Interviewer: An arginine juts from a helix of our target, ribonuclease VapC from Actinomycetota, with two aspartates a little farther along. The binder is a 118-residue nanobody, numbered sequentially rather than by an antibody scheme.

The target sequence: MIVVDSAAVVDALTGVDNTADLRKTLAAEELHAPALLDFAVVSALRGLTLAGHLSPPRAHDLLTDYDDLPLRLWPFANGLRRRAFQLRNNVSAYDAAYVALAETLDCPLVTRDARLARSSGHTAQIIVC

The starting nanobody: QVKLEESGGGLVQAGGSLRLSCAASGSISSFNDMGWFRQAPGKEREFVADIFIRDDSTYYADSVKGRFTIYRDNYKNTVYLQMNSLKPEDTAVYYCNARRRRIFGSYWGQGTQVTVSS

Computed backbone of the complex, before any changes:
């Protein structure tokens, strides 16, 4: 099982360059994320569409494909909120939501962001895919 | 694995026409949609036109509406982009894209250069 962030999910769905291994990983693993992922995916698709990188019909299809992913979304409950705040000196609150969940589930966090993979002050195993 | 091969690019004077072709290595009837994107030097890749395979519905970027037409030929497994009334700002590398639903694949061609001289 793995925790996934919005960049990993959006890149897998859009199929941008260098996503073959990412798509294989997401297809083979049990997928987990904080509930924040819903908002991050909509925001990312909005940005791509307004910038002219997606047609509106494609963006609608990608939202349906996102809805069909076998994702387990976790509420940002008390323990996760407190852990994310503890990480305030090391990562953003948004990144800390994913890191805290990966620590809690004792599983890797899969990301596209090498800066997040270099972060410290936590015990999460972070994989750039 | 599906391969997409673009052709039909070249140099053309403003006001001229070109037809781009995107040939797929397999049946295009299995895709959800196919489309064209373009990238000018120093700019990000942008959407141009899309065709949805099930019903032949089409969608165009505002900058090309009325000038460009996307259509397909299932017999040849090919999608075409007819580009009319070309302008210098249409100069770019044009990429074909084919998409299946979910995470089963999005496939890109290698691109074909279109250059519109004034």
């Amino acid at each position: 099982m793995i925790v996934v962030d919005s960049a990993a999910v959006v890149d897998a769905l859009t199929g941008v360059d260098n996503t073959a291994d990412l798509r294989k990983t997401l297809a083979a693993e049990e997928l987990h994320a904080p509930a924040l992922l819903d908002f991050a995916v909509v925001s990312a698709l909005r940005g791509l569409t307004l910038a002219g990188h997606l047609s509106p019909p494609r963006a609608h299809d990608l939202l349906t494909d996102y809805d069909d992913l076998p994702l387990r979304l976790w509420p940002f409950a008390n323990g996760l909120r407190r852990r994310a705040f503890q990480l305030r000196n090391n990562v953003s609150a948004y990144d800390a939501a994913y890191v805290a969940l990966a620590e809690t589930l004792d599983c890797p966090l899969v990301t596209r962001d090498a800066r997040l993979a270099r972060s410290s002050g936590h015990t999460a195993q972070i994989i750039v895919c | 694995q599906v391969k997409l091969e673009e052709s039909g690019g070249g140099l053309v004077q403003a006001g001229g026409s070109l037809r781009l072709s995107c040939a797929a290595s397999g049946s295009i009837s299995s895709f959800n949609d196919m489309g064209w994107f373009r990238q000018a030097p120093g700019k990000e890749r942008e959407f141009v036109a899309d065709i949805f395979i099930r019903d032949d519905s089409t969608y165009y970027a505002d900058s090309v509406k009325g000038r460009f037409t996307i259509y397909r030929d299932n017999y040849k497994n090919t999608v075409y982009l007819q580009m009319n009334s070309l302008k210098p700002e249409d100069t770019a590398v044009y990429y074909c894209n084919a998409r299946r639903r979910r995470i089963f694949g999005s496939y890109w061609g290698q691109g074909t250069q279109v250059t519109v001289s004034s």

Designer: All structures and binding outcomes here come from computation, not experiment. The starting design, our baseline, has no reliably predicted placement on the target, so its contacts are unknown.

Interviewer: Would D50Q, in the binder's CDR2 loop, be a gain or a loss for binding?

Designer: A predicted loss. Glutamine stays polar but is longer and uncharged, so the acid may matter. The placement remains uncertain.

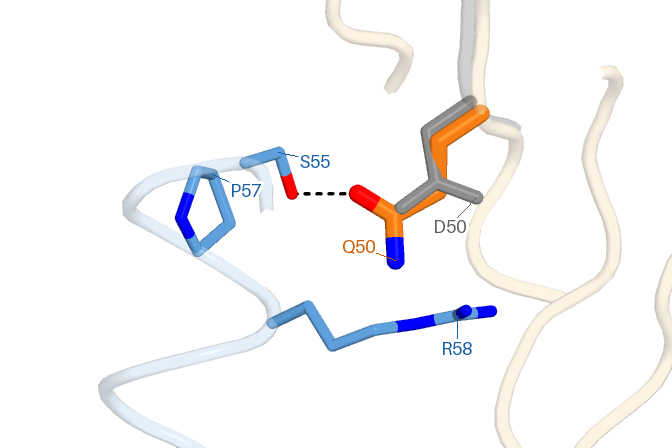
D50Q with target S55, P57 and R58, showing the old side chain in gray, the new one in orange and target residues in blue. Each close-up shows one of several predicted models, with close polar atoms joined by dashes; the text follows the consensus of the predictions, so the two can differ.

Interviewer: What does R101G, in the binder's CDR3, do to affinity?

Designer: Lowers it, in the prediction. Glycine removes a positive side chain and loosens the backbone, and either change could be costly.

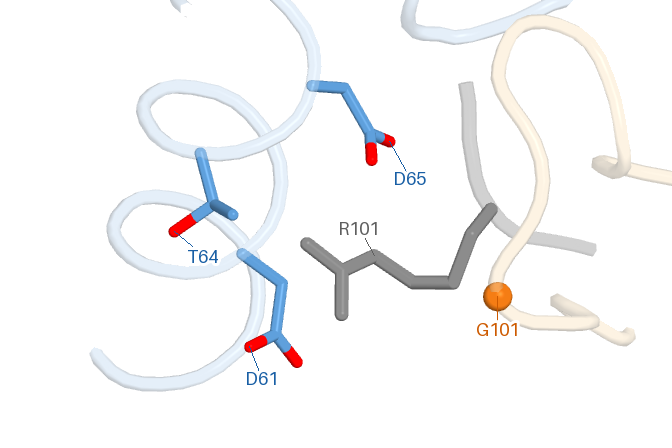
R101G with target D61, T64 and D65.

Interviewer: Does the D50G variant bind more tightly than the baseline?

Designer: No, it is predicted to bind less tightly. Like glutamine, glycine gives up the negative charge, a possible common cause.

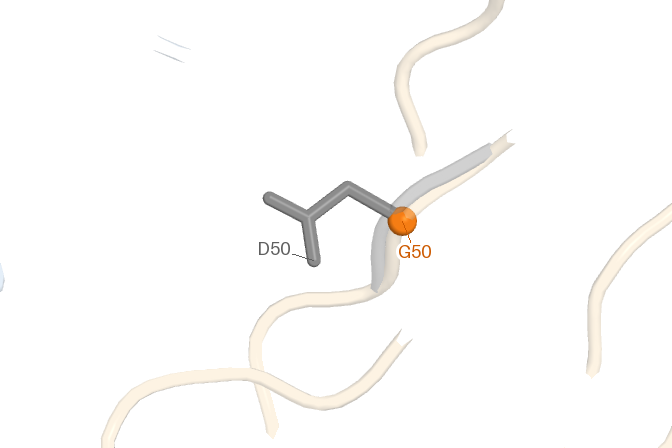
D50G, with the old binder overlaid on the new pose and no target residue near enough to draw.

Interviewer: Is the effect of R101Y on affinity positive, negative, or null?

Designer: Negative, as modelled. Tyrosine is large and can form hydrogen bonds, which suggests that those properties alone cannot replace arginine.

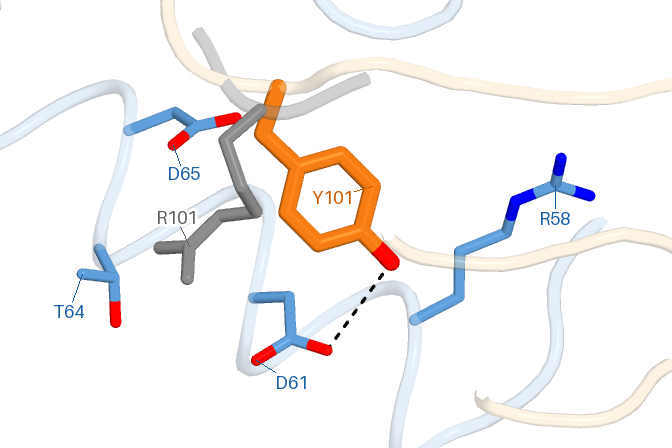
R101Y with target R58, D61, T64 and D65.

Interviewer: Predict the consequence of S106L, in CDR3, for target engagement.

Designer: Probably weaker engagement. Leucine replaces a small hydroxyl-bearing side chain with a greasy branch. It might cost a hydrogen bond or crowd its neighbours.

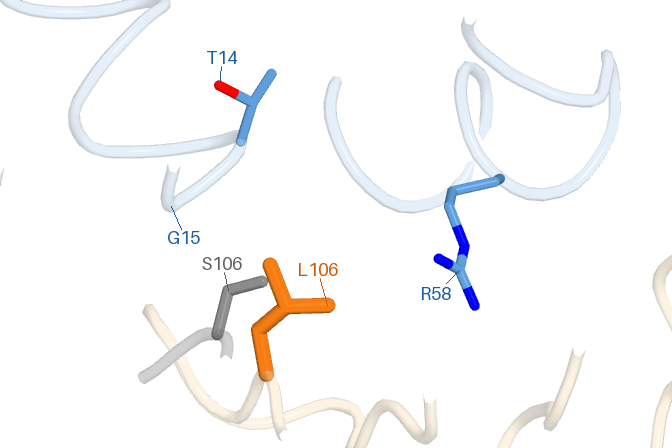
S106L with target T14, G15 and R58.

Interviewer: Would R102S, in the same loop, be a gain or a loss?

Designer: A computed loss. Serine lacks arginine's reach and charge, though there are no dependable contacts to explain the result.

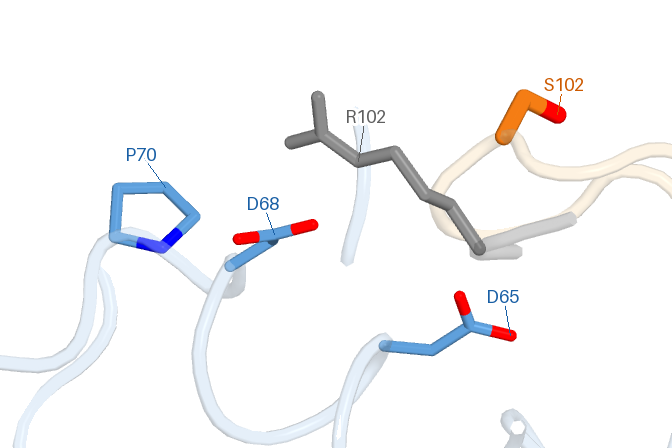
R102S with target D65, D68 and P70.

Interviewer: What does R101N do to the binder's affinity?

Designer: It is expected to lower it. A short, neutral amide apparently does not stand in for a long, positive side chain.

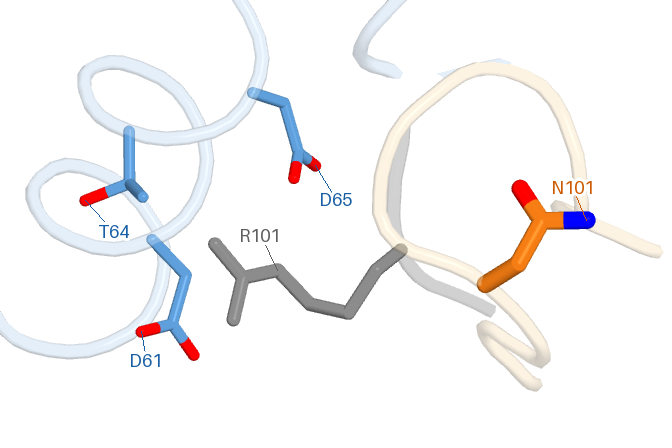
R101N with target D61, T64 and D65.

Interviewer: With Y59H in CDR2, does the nanobody bind more tightly than the baseline?

Designer: No, less tightly, by prediction. Histidine's smaller, more polar ring may offer a poorer packing surface.

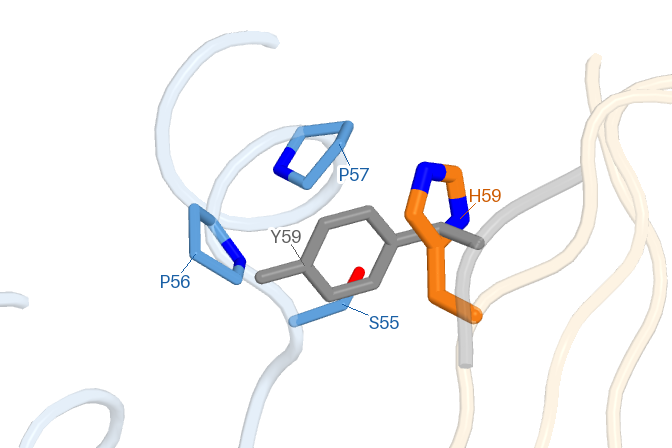
Y59H with target S55, P56 and P57.

Interviewer: Is the effect of D50F positive, negative, or null?

Designer: The predicted effect is negative. An amide, glycine and now an aromatic ring all fall short here, which points toward the missing charge more than toward size.

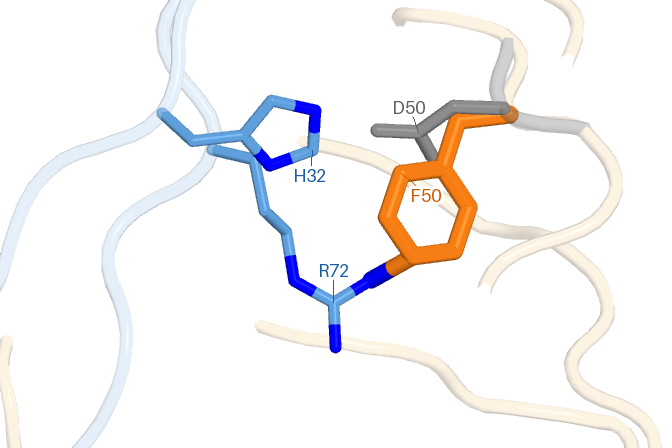
D50F with target H32 and R72, the old binder overlaid on the new pose.

Interviewer: What do you predict for target engagement with R101Q?

Designer: Probably weaker engagement. Glutamine keeps more of arginine's length than asparagine does. All four replacements remove the positive charge, so I suspect that it matters.

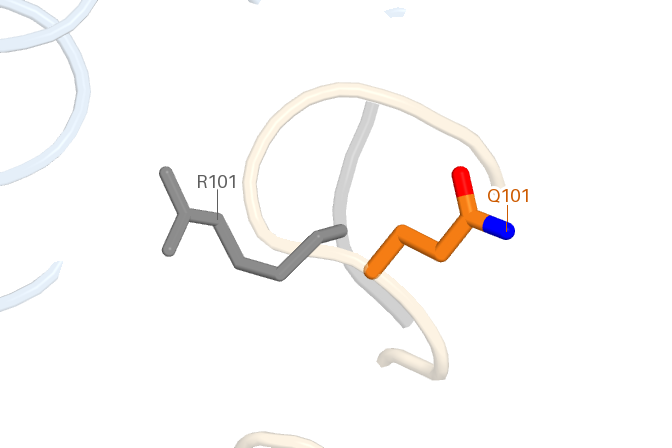
R101Q, with the old binder superimposed on the new pose and no target residue close enough to show.

Interviewer: Would I103V, in CDR3, be a gain or a loss?

Designer: A loss, as computed. Valine keeps the branching but is one carbon smaller, perhaps giving up some hydrophobic contact.

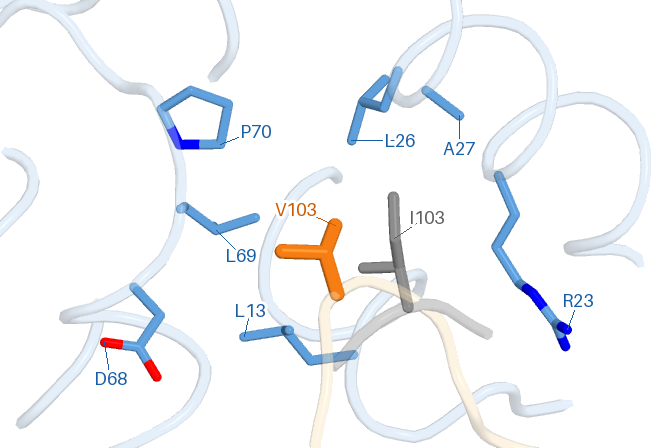
I103V with target residues including L13, L26, A27 and L69.

Interviewer: What does F52L, in CDR2, do to affinity?

Designer: Lowers the predicted affinity. Leucine is still hydrophobic, so this position may need the broad, flat face of a ring.

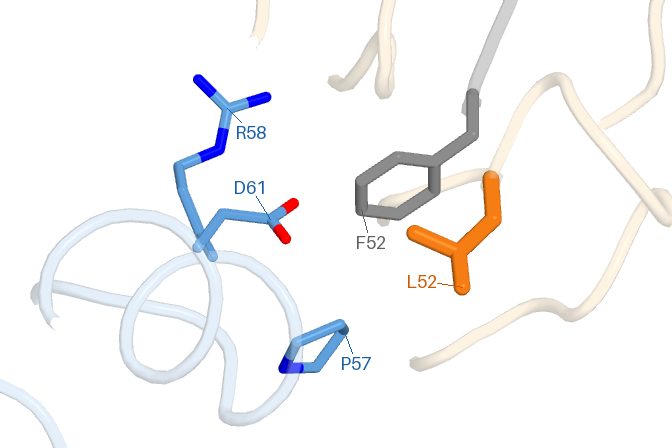
F52L with target P57, R58 and D61.

Interviewer: Does the Y59W variant bind more tightly than the baseline?

Designer: No, it is modelled as binding less tightly. Both a smaller and a larger ring do worse, suggesting that tyrosine's shape or hydroxyl suits this spot. No variant so far has a trustworthy placement, and the starting design remains the baseline.

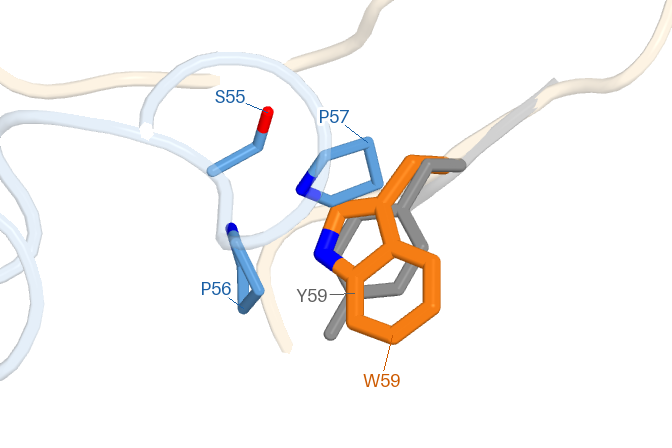
Y59W with target S55, P56 and P57.

Interviewer: N32K changes a CDR1 asparagine whose contacts are likewise unknown. Is the effect positive, negative, or null?

Designer: Positive, and the predicted gain is large. The nanobody now takes a credible position, with its K32 forming salt bridges to target D61 and D65. These acids lie about a helical turn apart, and a long, flexible lysine can reach both. That pairing probably anchors the binder as a short, neutral asparagine cannot. N32K is carried forward in the new baseline.

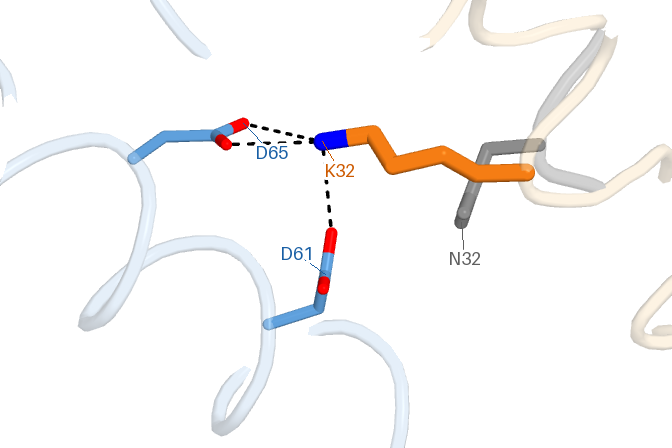
N32K with target D61 and D65.

Interviewer: K32R replaces the lysine that bridges target D61 and D65. Predict the consequence for engagement.

Designer: Probably much weaker engagement, and the placement becomes unreliable again. Arginine keeps the charge, so I infer that geometry matters too: its wide, flat tip may not fit where lysine's compact one does. The baseline keeps K32.

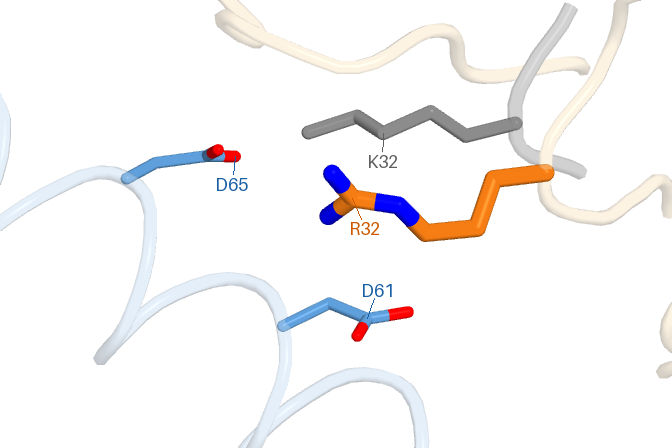
K32R with target D61 and D65.

Interviewer: In that baseline, binder F52 rests against target P57. Would F52W be a gain or a loss?

Designer: A predicted gain. W52 still touches target P57 and also lies against R58 and D61. The larger ring probably helps by covering more of the helix, which fits the loss with the smaller leucine. Elsewhere, binder W108 loses a hydrogen bond to the backbone of target T14, but the balance is favorable and F52W is kept.

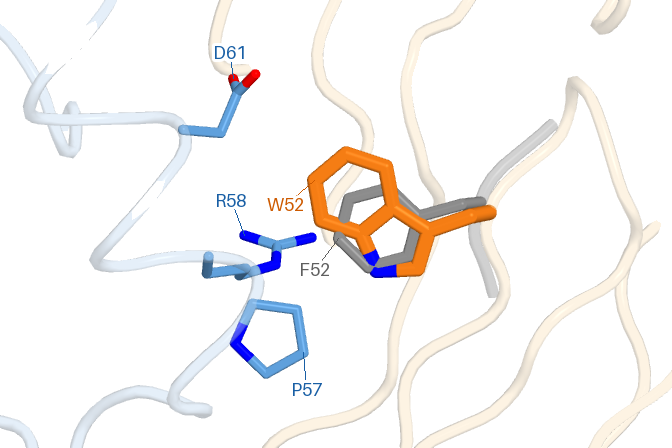
F52W with target P57, R58 and D61.

Interviewer: Which design comes out best overall?

Designer: The one carrying N32K and F52W. It is predicted to bind far better than the start, though its modelled interface is only moderately certain.

Its sequence: QVKLEESGGGLVQAGGSLRLSCAASGSISSFKDMGWFRQAPGKEREFVADIWIRDDSTYYADSVKGRFTIYRDNYKNTVYLQMNSLKPEDTAVYYCNARRRRIFGSYWGQGTQVTVSS

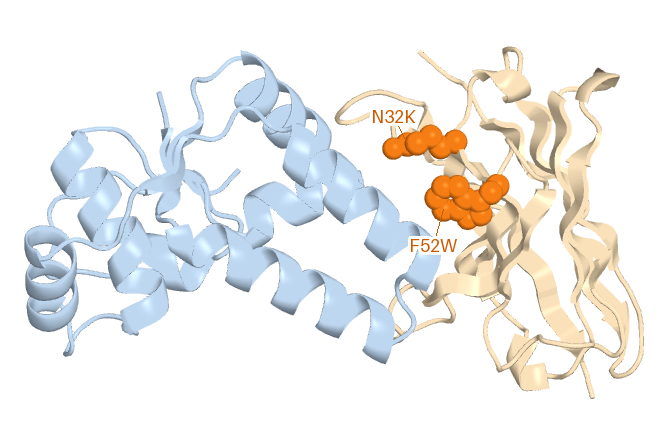
The whole final complex, with the target pale blue, the binder pale orange and the side chains changed by N32K and F52W as orange spheres.

Interviewer: So what does this target want from a binder?

Designer: The predictions favor matching the charges along one helix. Target R58, the protruding arginine, forms salt bridges with binder D33 and D50, hydrogen-bonds to binder N97 and lies against binder F37. That may be why position 50 prefers its acid. Target D61 and D65 pair with binder K32 and R99, although R99 also sits close to the like charge of target R58.

They also favor aromatic rings around the start of that helix. Binder W52 covers target P57, R58 and D61, binder Y59 meets target S55, P56 and P57, and framework F47 meets target L54 and S55. The framework adds a salt bridge too, from its R45 to target D17.

A second patch suits hydrophobic side chains from CDR3. Binder I103 and F104 both touch target L13 and L69, and F104 extends to target A12, R23, L26 and A27. Nearby, binder S106 and W108 hydrogen-bond to the backbone of target T14 and G15, respectively. Many of these roles rest on the modelled structure alone, with no mutation to check them.

Interviewer: And what should a binder avoid?

Designer: The predictions disfavor neutralizing D50, shortening I103, putting leucine at 52 or 106, and exchanging Y59 for histidine or tryptophan. They also favor keeping R101 and R102, which the final contacts do not explain. All those comparisons come from the starting design, with its uncertain placement. The clearest predicted preferences are a broad aromatic ring at binder position 52 and lysine at 32, where even arginine, with the same charge, is a poor substitute.